# Substitutions in a nanobody against a bacterial DinB family protein

Our target was a bacterial DinB family protein: MDEVLGYFFRQNLWANLQLIDFCRRLRDDQLDSTVPGTMGTIRQILQHILGAEGRYVTGLGGTLPAGAVDERTPWPGFDALEAAARSTGEALIALASERLADRQVERNLGDRSFRVPAKTVLVQAFQHGTDHRSQAQTIITQLGMEPPALDAWAYARAVGEFVEL

Our binder began as this nanobody, numbered sequentially along its chain: EVQLVESGGGLVQPGGSLTLSCAASGFTFSLSWMAWYRQAPGKKRELVAFITRRGRTGYMDSVKGRFTISRDNAKNSVYLQMNSLRAEDTAVYYCAAAERGSVDFSWGQGTLVTVSS

The two are predicted to dock like this:
Amino acid sequence: MDEVLGYFFRQNLWANLQLIDFCRRLRDDQLDSTVPGTMGTIRQILQHILGAEGRYVTGLGGTLPAGAVDERTPWPGFDALEAAARSTGEALIALASERLADRQVERNLGDRSFRVPAKTVLVQAFQHGTDHRSQAQTIITQLGMEPPALDAWAYARAVGEFVEL
Amino acid sequence: EVQLVESGGGLVQPGGSLTLSCAASGFTFSLSWMAWYRQAPGKKRELVAFITRRGRTGYMDSVKGRFTISRDNAKNSVYLQMNSLRAEDTAVYYCAAAERGSVDFSWGQGTLVTVSS
């Protein structure tokens, strides 16, 4: 598959791991903080990001990997979230590397059913992670902290692809 | 240089047992996420079991209760104990490692497990 599409999902996995690492150091009262406009607390956002990745993997025809989390269960802890990020993140990278883009997939999400190209689900998986990580970064900012940098420039720097001029 | 060397594969009858080992070098093993993947002919590589740096484990559904992953940080080694083997467990088994914060896996060359009567 497309090197760029695989790069998006490597960046997605990297960003999830950075955010988990940062949030692991927060106190319980900070983790249970929220602001208007977000979907919930930092805990709820993290669990939602990673629970959704499992659903995107299965929605693309993959097998739900070992260690996947479900956002409807009690808080599973950071070791479980890190394991989920690696297992569903690797599955998404592998699926993004396949030639899936024009295959039609059917989605059944509660009381909604629809059909879309697989590329739409891949784009949604990436955007979903970015959107919710940004919500978590907003809460961290409101707590008076500097959130981790999670964009493509930060990723490029982390992997040695960013050259200052 | 990161190296992962698998051993312990072979031919075994259904119901038998094997222990796979993976000797690791070239990175800080105690800070790594370790996993066993497998790939059967014509199938996609799949995550069989993982063990986090803190010892949390997870397994694919079809191997739960039959396979056990463990790590020995003093020996820089990860193991997969495989019991009650079935024909569908036939695959090349790969050791995989990811250091903390890295998205890149290092992979071994694999060890073949064949379950056949």

Nobody measured binding here; every structure and outcome was a computed prediction.

## G101T

We began in CDR3, where the binder's G101 only grazed target W14, Q18 and R86. Following G101T, the complex showed improved predicted binding, and this mutant became the baseline.

The threonine brushed the same residues plus target L17, and next door the binder's R100 gained a backbone hydrogen bond to target R86. With so little direct contact, the likely benefit was a steadier loop, since threonine restricts the backbone more than glycine does.

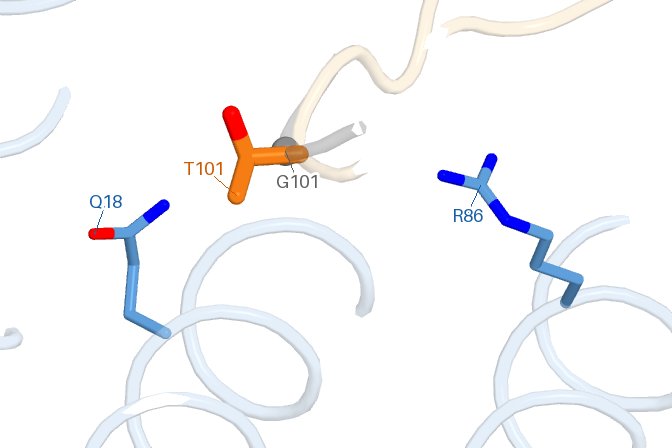
G101T beside target Q18 and R86, with the old residue gray, the new one orange and the target's residues blue. In every panel, a dashed line is a polar contact in that particular model; the text counts only contacts that most of the models share.

## R53S/R54G/F105Y

In CDR2, R53 formed a salt bridge with target E82, and R54 with target D79, both near the target's positive R24. In CDR3, F105 rested on target E90. The computed verdict on R53S/R54G/F105Y was that binding worsened, so we kept the baseline.

The mutant could not be placed reliably on the target. Losing the salt bridges was a plausible cause, but no single substitution could take the blame.

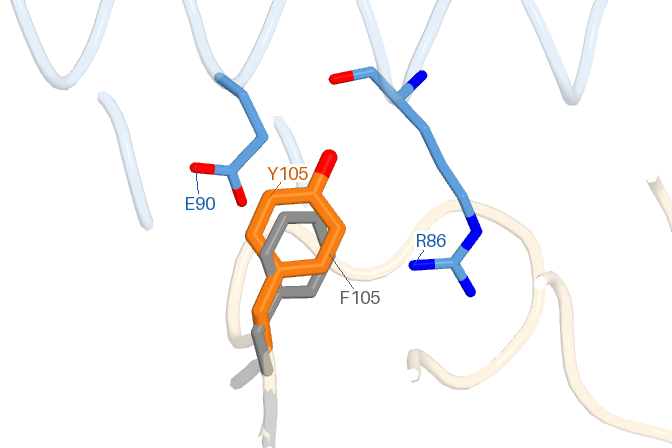
F105Y near target R86 and E90, with the mutant laid onto the earlier design's pose.

## F105Y

What about F105Y alone, adding a hydroxyl to the ring that lay against target E90? The predicted change in binding was essentially nil, and the baseline kept F105.

The tyrosine still met E90 and made a hydrogen bond to target R86, while the binder's E99 lost its backbone hydrogen bond to that same arginine. Gain and loss may have cancelled.

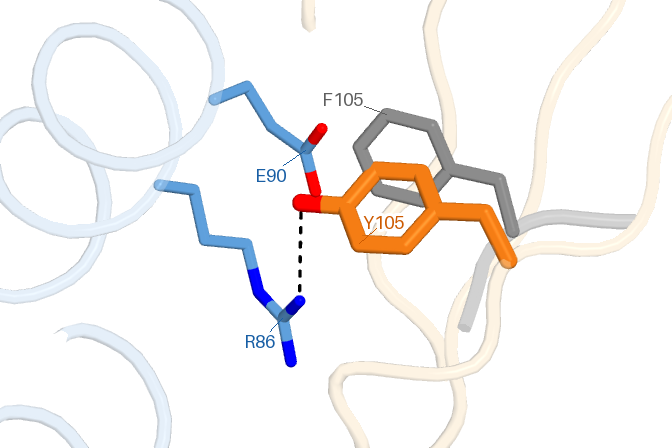
F105Y with target R86 and E90.

## R54G

Next, R54G removed the side chain that lay against target D79 and paired with its charge, close to target R24. There was reason to expect weaker binding from this mutant, and R54 stayed.

No dependable binding geometry emerged. The contact with D79 seemed to outweigh any repulsion from R24, although glycine could also have loosened CDR2.

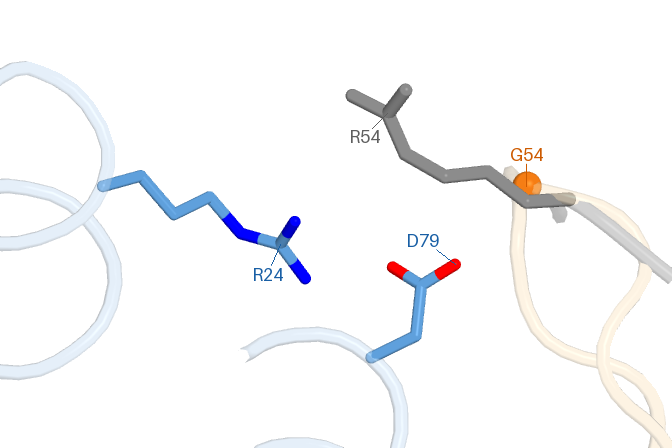
R54G with target R24 and D79.

## R56A

Further along CDR2, R56 leaned against target D79 and A80. Following R56A, the modelled complex showed impaired binding, and the substitution was dropped.

The nanobody's placement was again uncertain, leaving no new contacts to inspect. Arginine has a long hydrocarbon stem beneath its charge, and alanine was probably too small to cover the same patch.

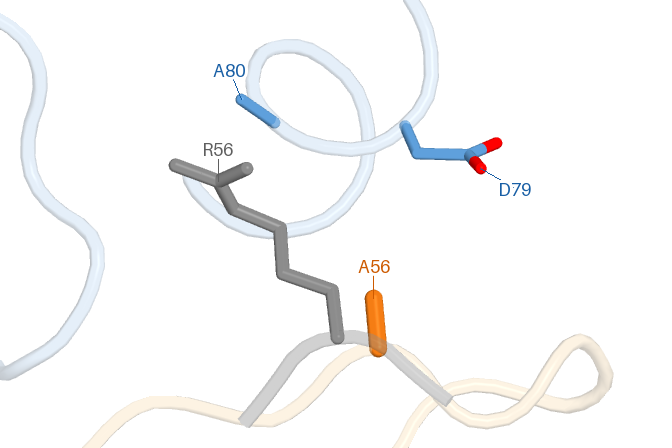
R56A with target D79 and A80.

## R100Q

Back in CDR3, R100 had a salt bridge with target D21 and a backbone hydrogen bond to target R86. The verdict on R100Q was that predicted binding held steady, and the baseline retained arginine.

Glutamine gave up the salt bridge but preserved the backbone bond. That suggested the charge pair added little overall, as often happens where water competes for charged groups.

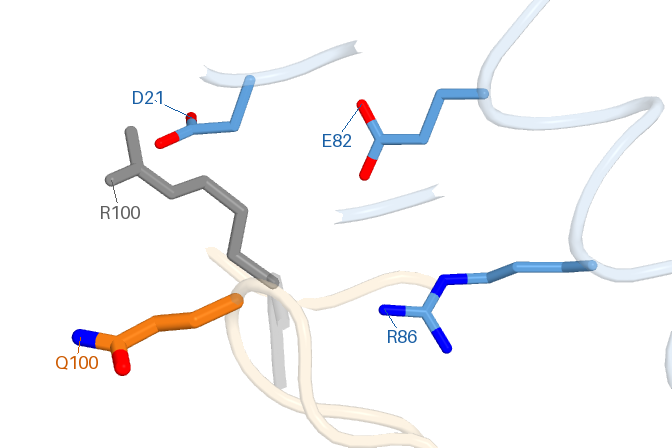
R100Q with target D21, E82 and R86.

## W33Y

Over in CDR1, W33 lay against target R86, and W33Y made that aromatic side chain smaller. The computed change in binding was an increase, so Y33 joined T101 in the baseline.

Tyrosine rested on R86 just as tryptophan had, and the contacts alone did not explain the gain. Perhaps the slimmer ring sat more comfortably against the target helix.

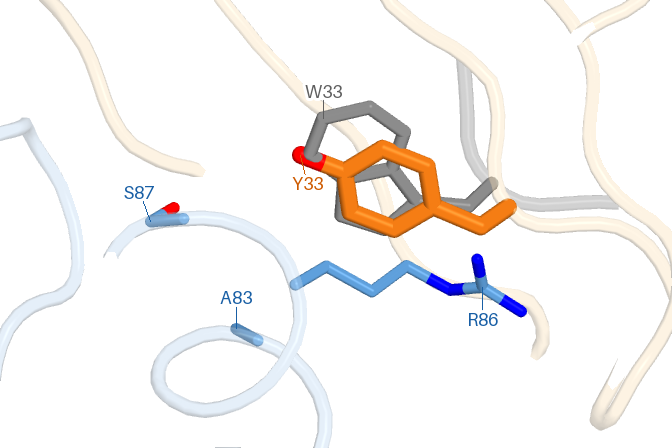
W33Y with target A83, R86 and S87.

## A98W

The binder's A98, at the base of CDR3, made only glancing contact with target R86 before A98W put a tryptophan there. The prediction gave reason to expect far weaker binding, and we kept alanine.

The mutant found no convincing position on the target. Most likely the large ring crowded R86 or displaced the loop around it. Light contact had been no guarantee of spare room.

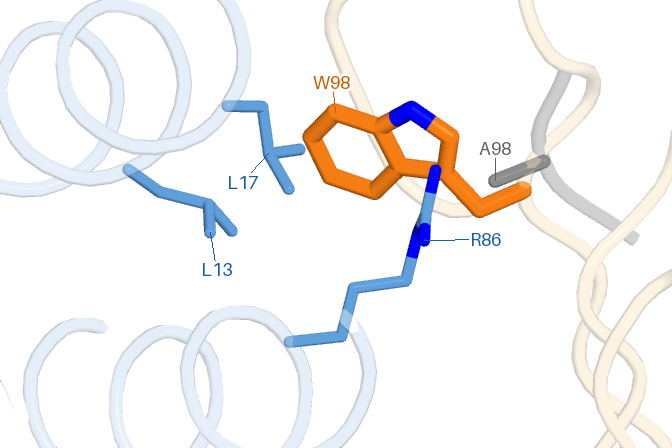
A98W with target L13, L17 and R86.

## R54G/R56A/T101G

Here R54 was paired with target D79, and R56 covered target D79 and A80. By now T101 nestled against target L17 and D21 and hydrogen-bonded to target Q18. Following R54G/R56A/T101G, predicted binding was impaired, and the baseline stood.

G54 and G101 made backbone hydrogen bonds to D79 and Q18 respectively, while A56 hardly reached D79. The binder's R100 lost its backbone bond to target R86. That bond had arrived with T101, supporting the idea that threonine organized the loop, though both CDR2 substitutions had also fared badly alone.

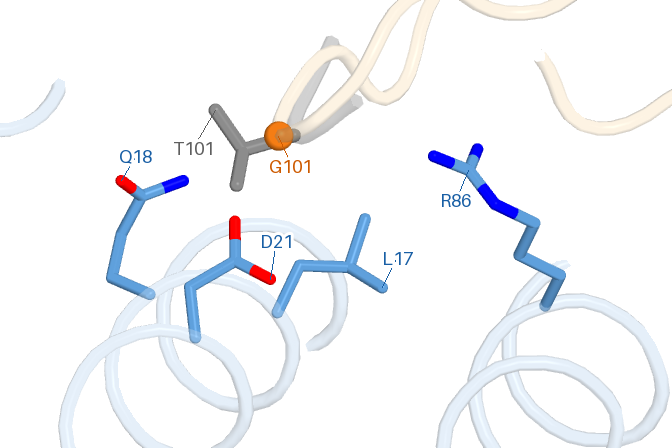
T101G with target L17, Q18, D21 and R86.

## R56V/D104N/F105Y

This mutant changed R56, on target D79 and A80, along with D104, which skimmed target R10, and F105, on target E90. The computed verdict on R56V/D104N/F105Y was improved binding, and all three were carried forward.

V56 pressed against D79, N104 grazed target V159, and Y105 stayed on E90. The binder's R54 gained a backbone hydrogen bond to D79, while its V103 lost contact with R10. Branched valine may have supplied packing that alanine could not. F105Y had been neutral earlier, but the credit here could not be assigned.

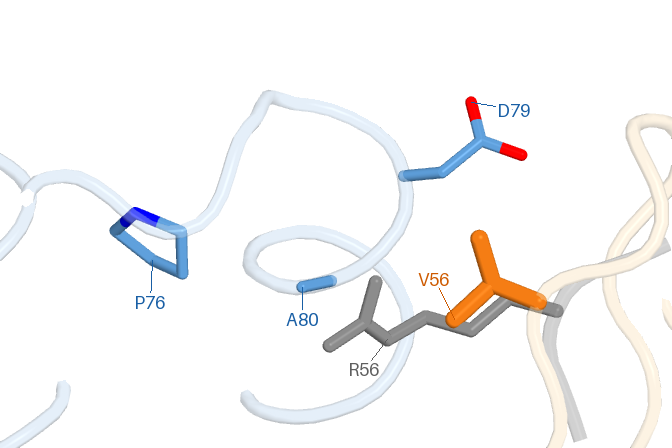
R56V with target P76, D79 and A80.

## Y33H/R53H/S102L

In this baseline, Y33 covered target A83 and R86, R53 sat near target R24, and S102 in CDR3 made a backbone hydrogen bond to R86. For Y33H/R53H/S102L, the predicted change in binding was a large decrease, and none was kept.

H33 still met R86 but left A83, H53 brushed target E82, and L102 preserved the backbone bond. Elsewhere, the binder's T52 and R54 lost hydrogen bonds to target D79, and T101 came away from target L17. Such scattered losses suggested that the whole binding face had shifted.

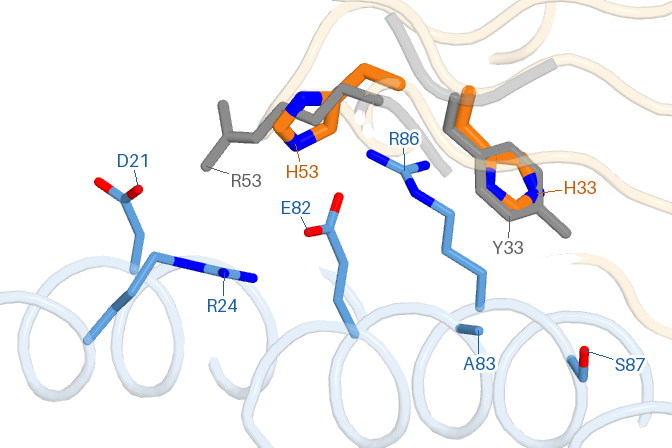
R53H and Y33H with target D21, R24, E82, A83, R86 and S87.

## R54G/T101G/Y105F

R54 now held target D79 through packing, charge and a backbone hydrogen bond. T101 engaged target L17, Q18 and D21, and Y105 lay on target E90. There was reason to expect R54G/T101G/Y105F to weaken binding, so the baseline was unchanged.

The glycines managed only backbone bonds, to D79 and Q18, and F105 remained on E90. Once again, the binder's R100 lost its bond to target R86. Stripping the side chains from positions 54 and 101 was the likeliest cause.

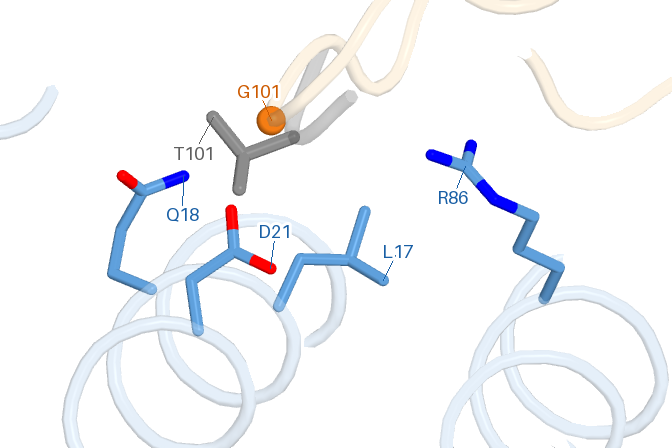
T101G beside target L17, Q18, D21 and R86.

## F50V/R53E/Y105W

F50, in CDR2, spanned target A66, G67 and A83, while R53 neighbored target R24 and Y105 met target E90. Following F50V/R53E/Y105W, the complex showed severely impaired predicted binding, and the mutant was set aside.

No trustworthy arrangement of the pair was found. Valine may have left a gap over those small target residues, glutamate may have been repelled by target D79 and E82, or tryptophan may have been too bulky. We could not separate these possibilities.

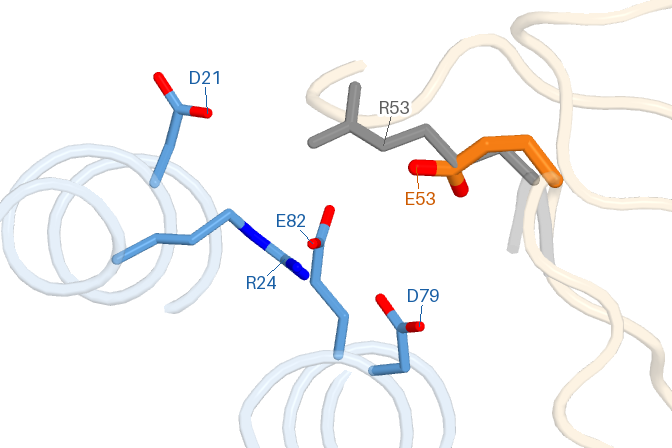
R53E with target D21, R24, D79 and E82.

## Y33H

Then came Y33H by itself, replacing the ring that lay over target A83 and R86. The modelled verdict was that binding worsened, and tyrosine stayed.

Histidine touched both residues too, so the contacts offered no explanation. With tyrosine ahead of both tryptophan and histidine, the site seemed sensitive to ring size and polarity. The loss was smaller than for Y33H/R53H/S102L, implying that the other substitutions there had added to the damage.

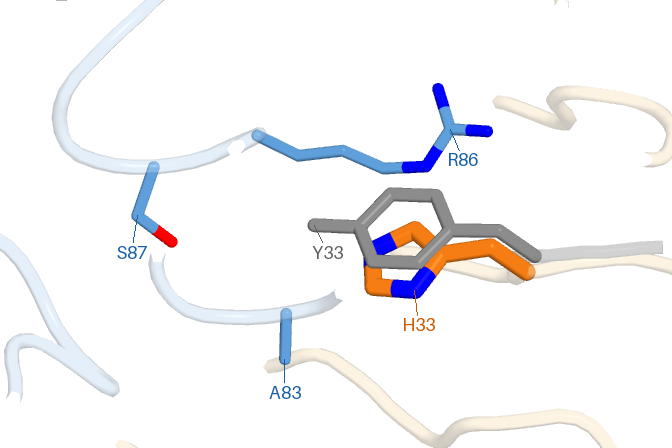
Y33H with target A83, R86 and S87.

## R53S

R53 still sat close to the like charge of target R24, but its early salt bridge with target E82 was gone. For R53S, the computed change in binding was an increase, and serine entered the baseline.

S53 only skimmed target D79. The binder's R100 now lay near R24 instead of target R25, and T101 lost a hydrogen bond to target Q18. Relief of repulsion at position 53 plausibly outweighed those changes. R53S had appeared earlier in a losing mutant, but alongside R54G, which was unfavorable by itself.

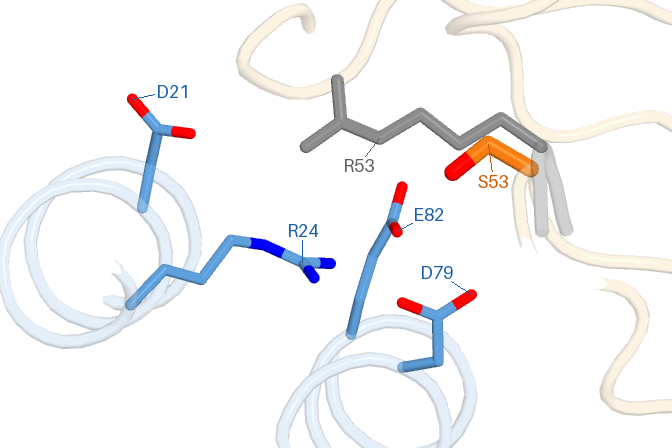
R53S with target D21, R24, D79 and E82.

## T52H/V56Y/S102Y

T52, in CDR2, sat against target D79 and hydrogen-bonded to it, V56 covered D79 and target A80, and S102 had its backbone bond to target R86. There was reason to expect far weaker binding from T52H/V56Y/S102Y, and it was discarded.

The predicted geometry was too uncertain to interpret. Every substitution added bulk, so crowding, perhaps around D79, was a reasonable guess, as was loss of the threonine hydroxyl.

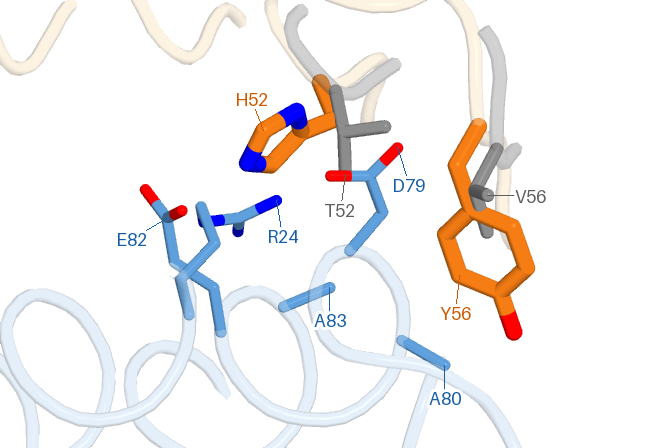
T52H and V56Y with target R24, D79, A80, E82 and A83.

## G101T/W33Y/R56V/D104N/F105Y/R53S

These substitutions made up the best design, which was predicted to bind far better than the start, with a confidently modelled interface: EVQLVESGGGLVQPGGSLTLSCAASGFTFSLSYMAWYRQAPGKKRELVAFITSRGVTGYMDSVKGRFTISRDNAKNSVYLQMNSLRAEDTAVYYCAAAERTSVNYSWGQGTLVTVSS

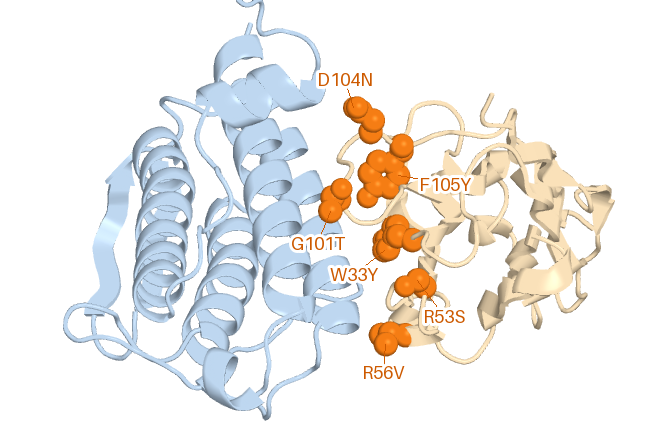
The whole final complex, with the target pale blue, the binder pale orange and side chains that differ from the start as orange spheres.

So what did this target want? The predictions favored a binder that surrounded target R86, with tyrosine at position 33 and backbone hydrogen bonds from E99, R100 and S102. They preferred threonine to glycine at 101, against target Q18 and D21, while the charge at 100 and the hydroxyl at 105 mattered little.

Around target D79, they favored arginine at 54 and a small, neutral serine at 53, with T52 supplying a hydrogen bond and a compact valine packing at 56. The binder's F50 covered target A66, G67 and A83, its V103 met target L13 and W14, and its framework K44 paired with target E98, though none of these three was changed alone.

The predictions argued against glycine at 54, alanine at 56, histidine at 33 and especially tryptophan at binder position 98. Enlarging 52, 56 and 102 together was also strongly disfavored. What they favored was a close fit around target D79 and R86, with enough side chain to pack and no crowding.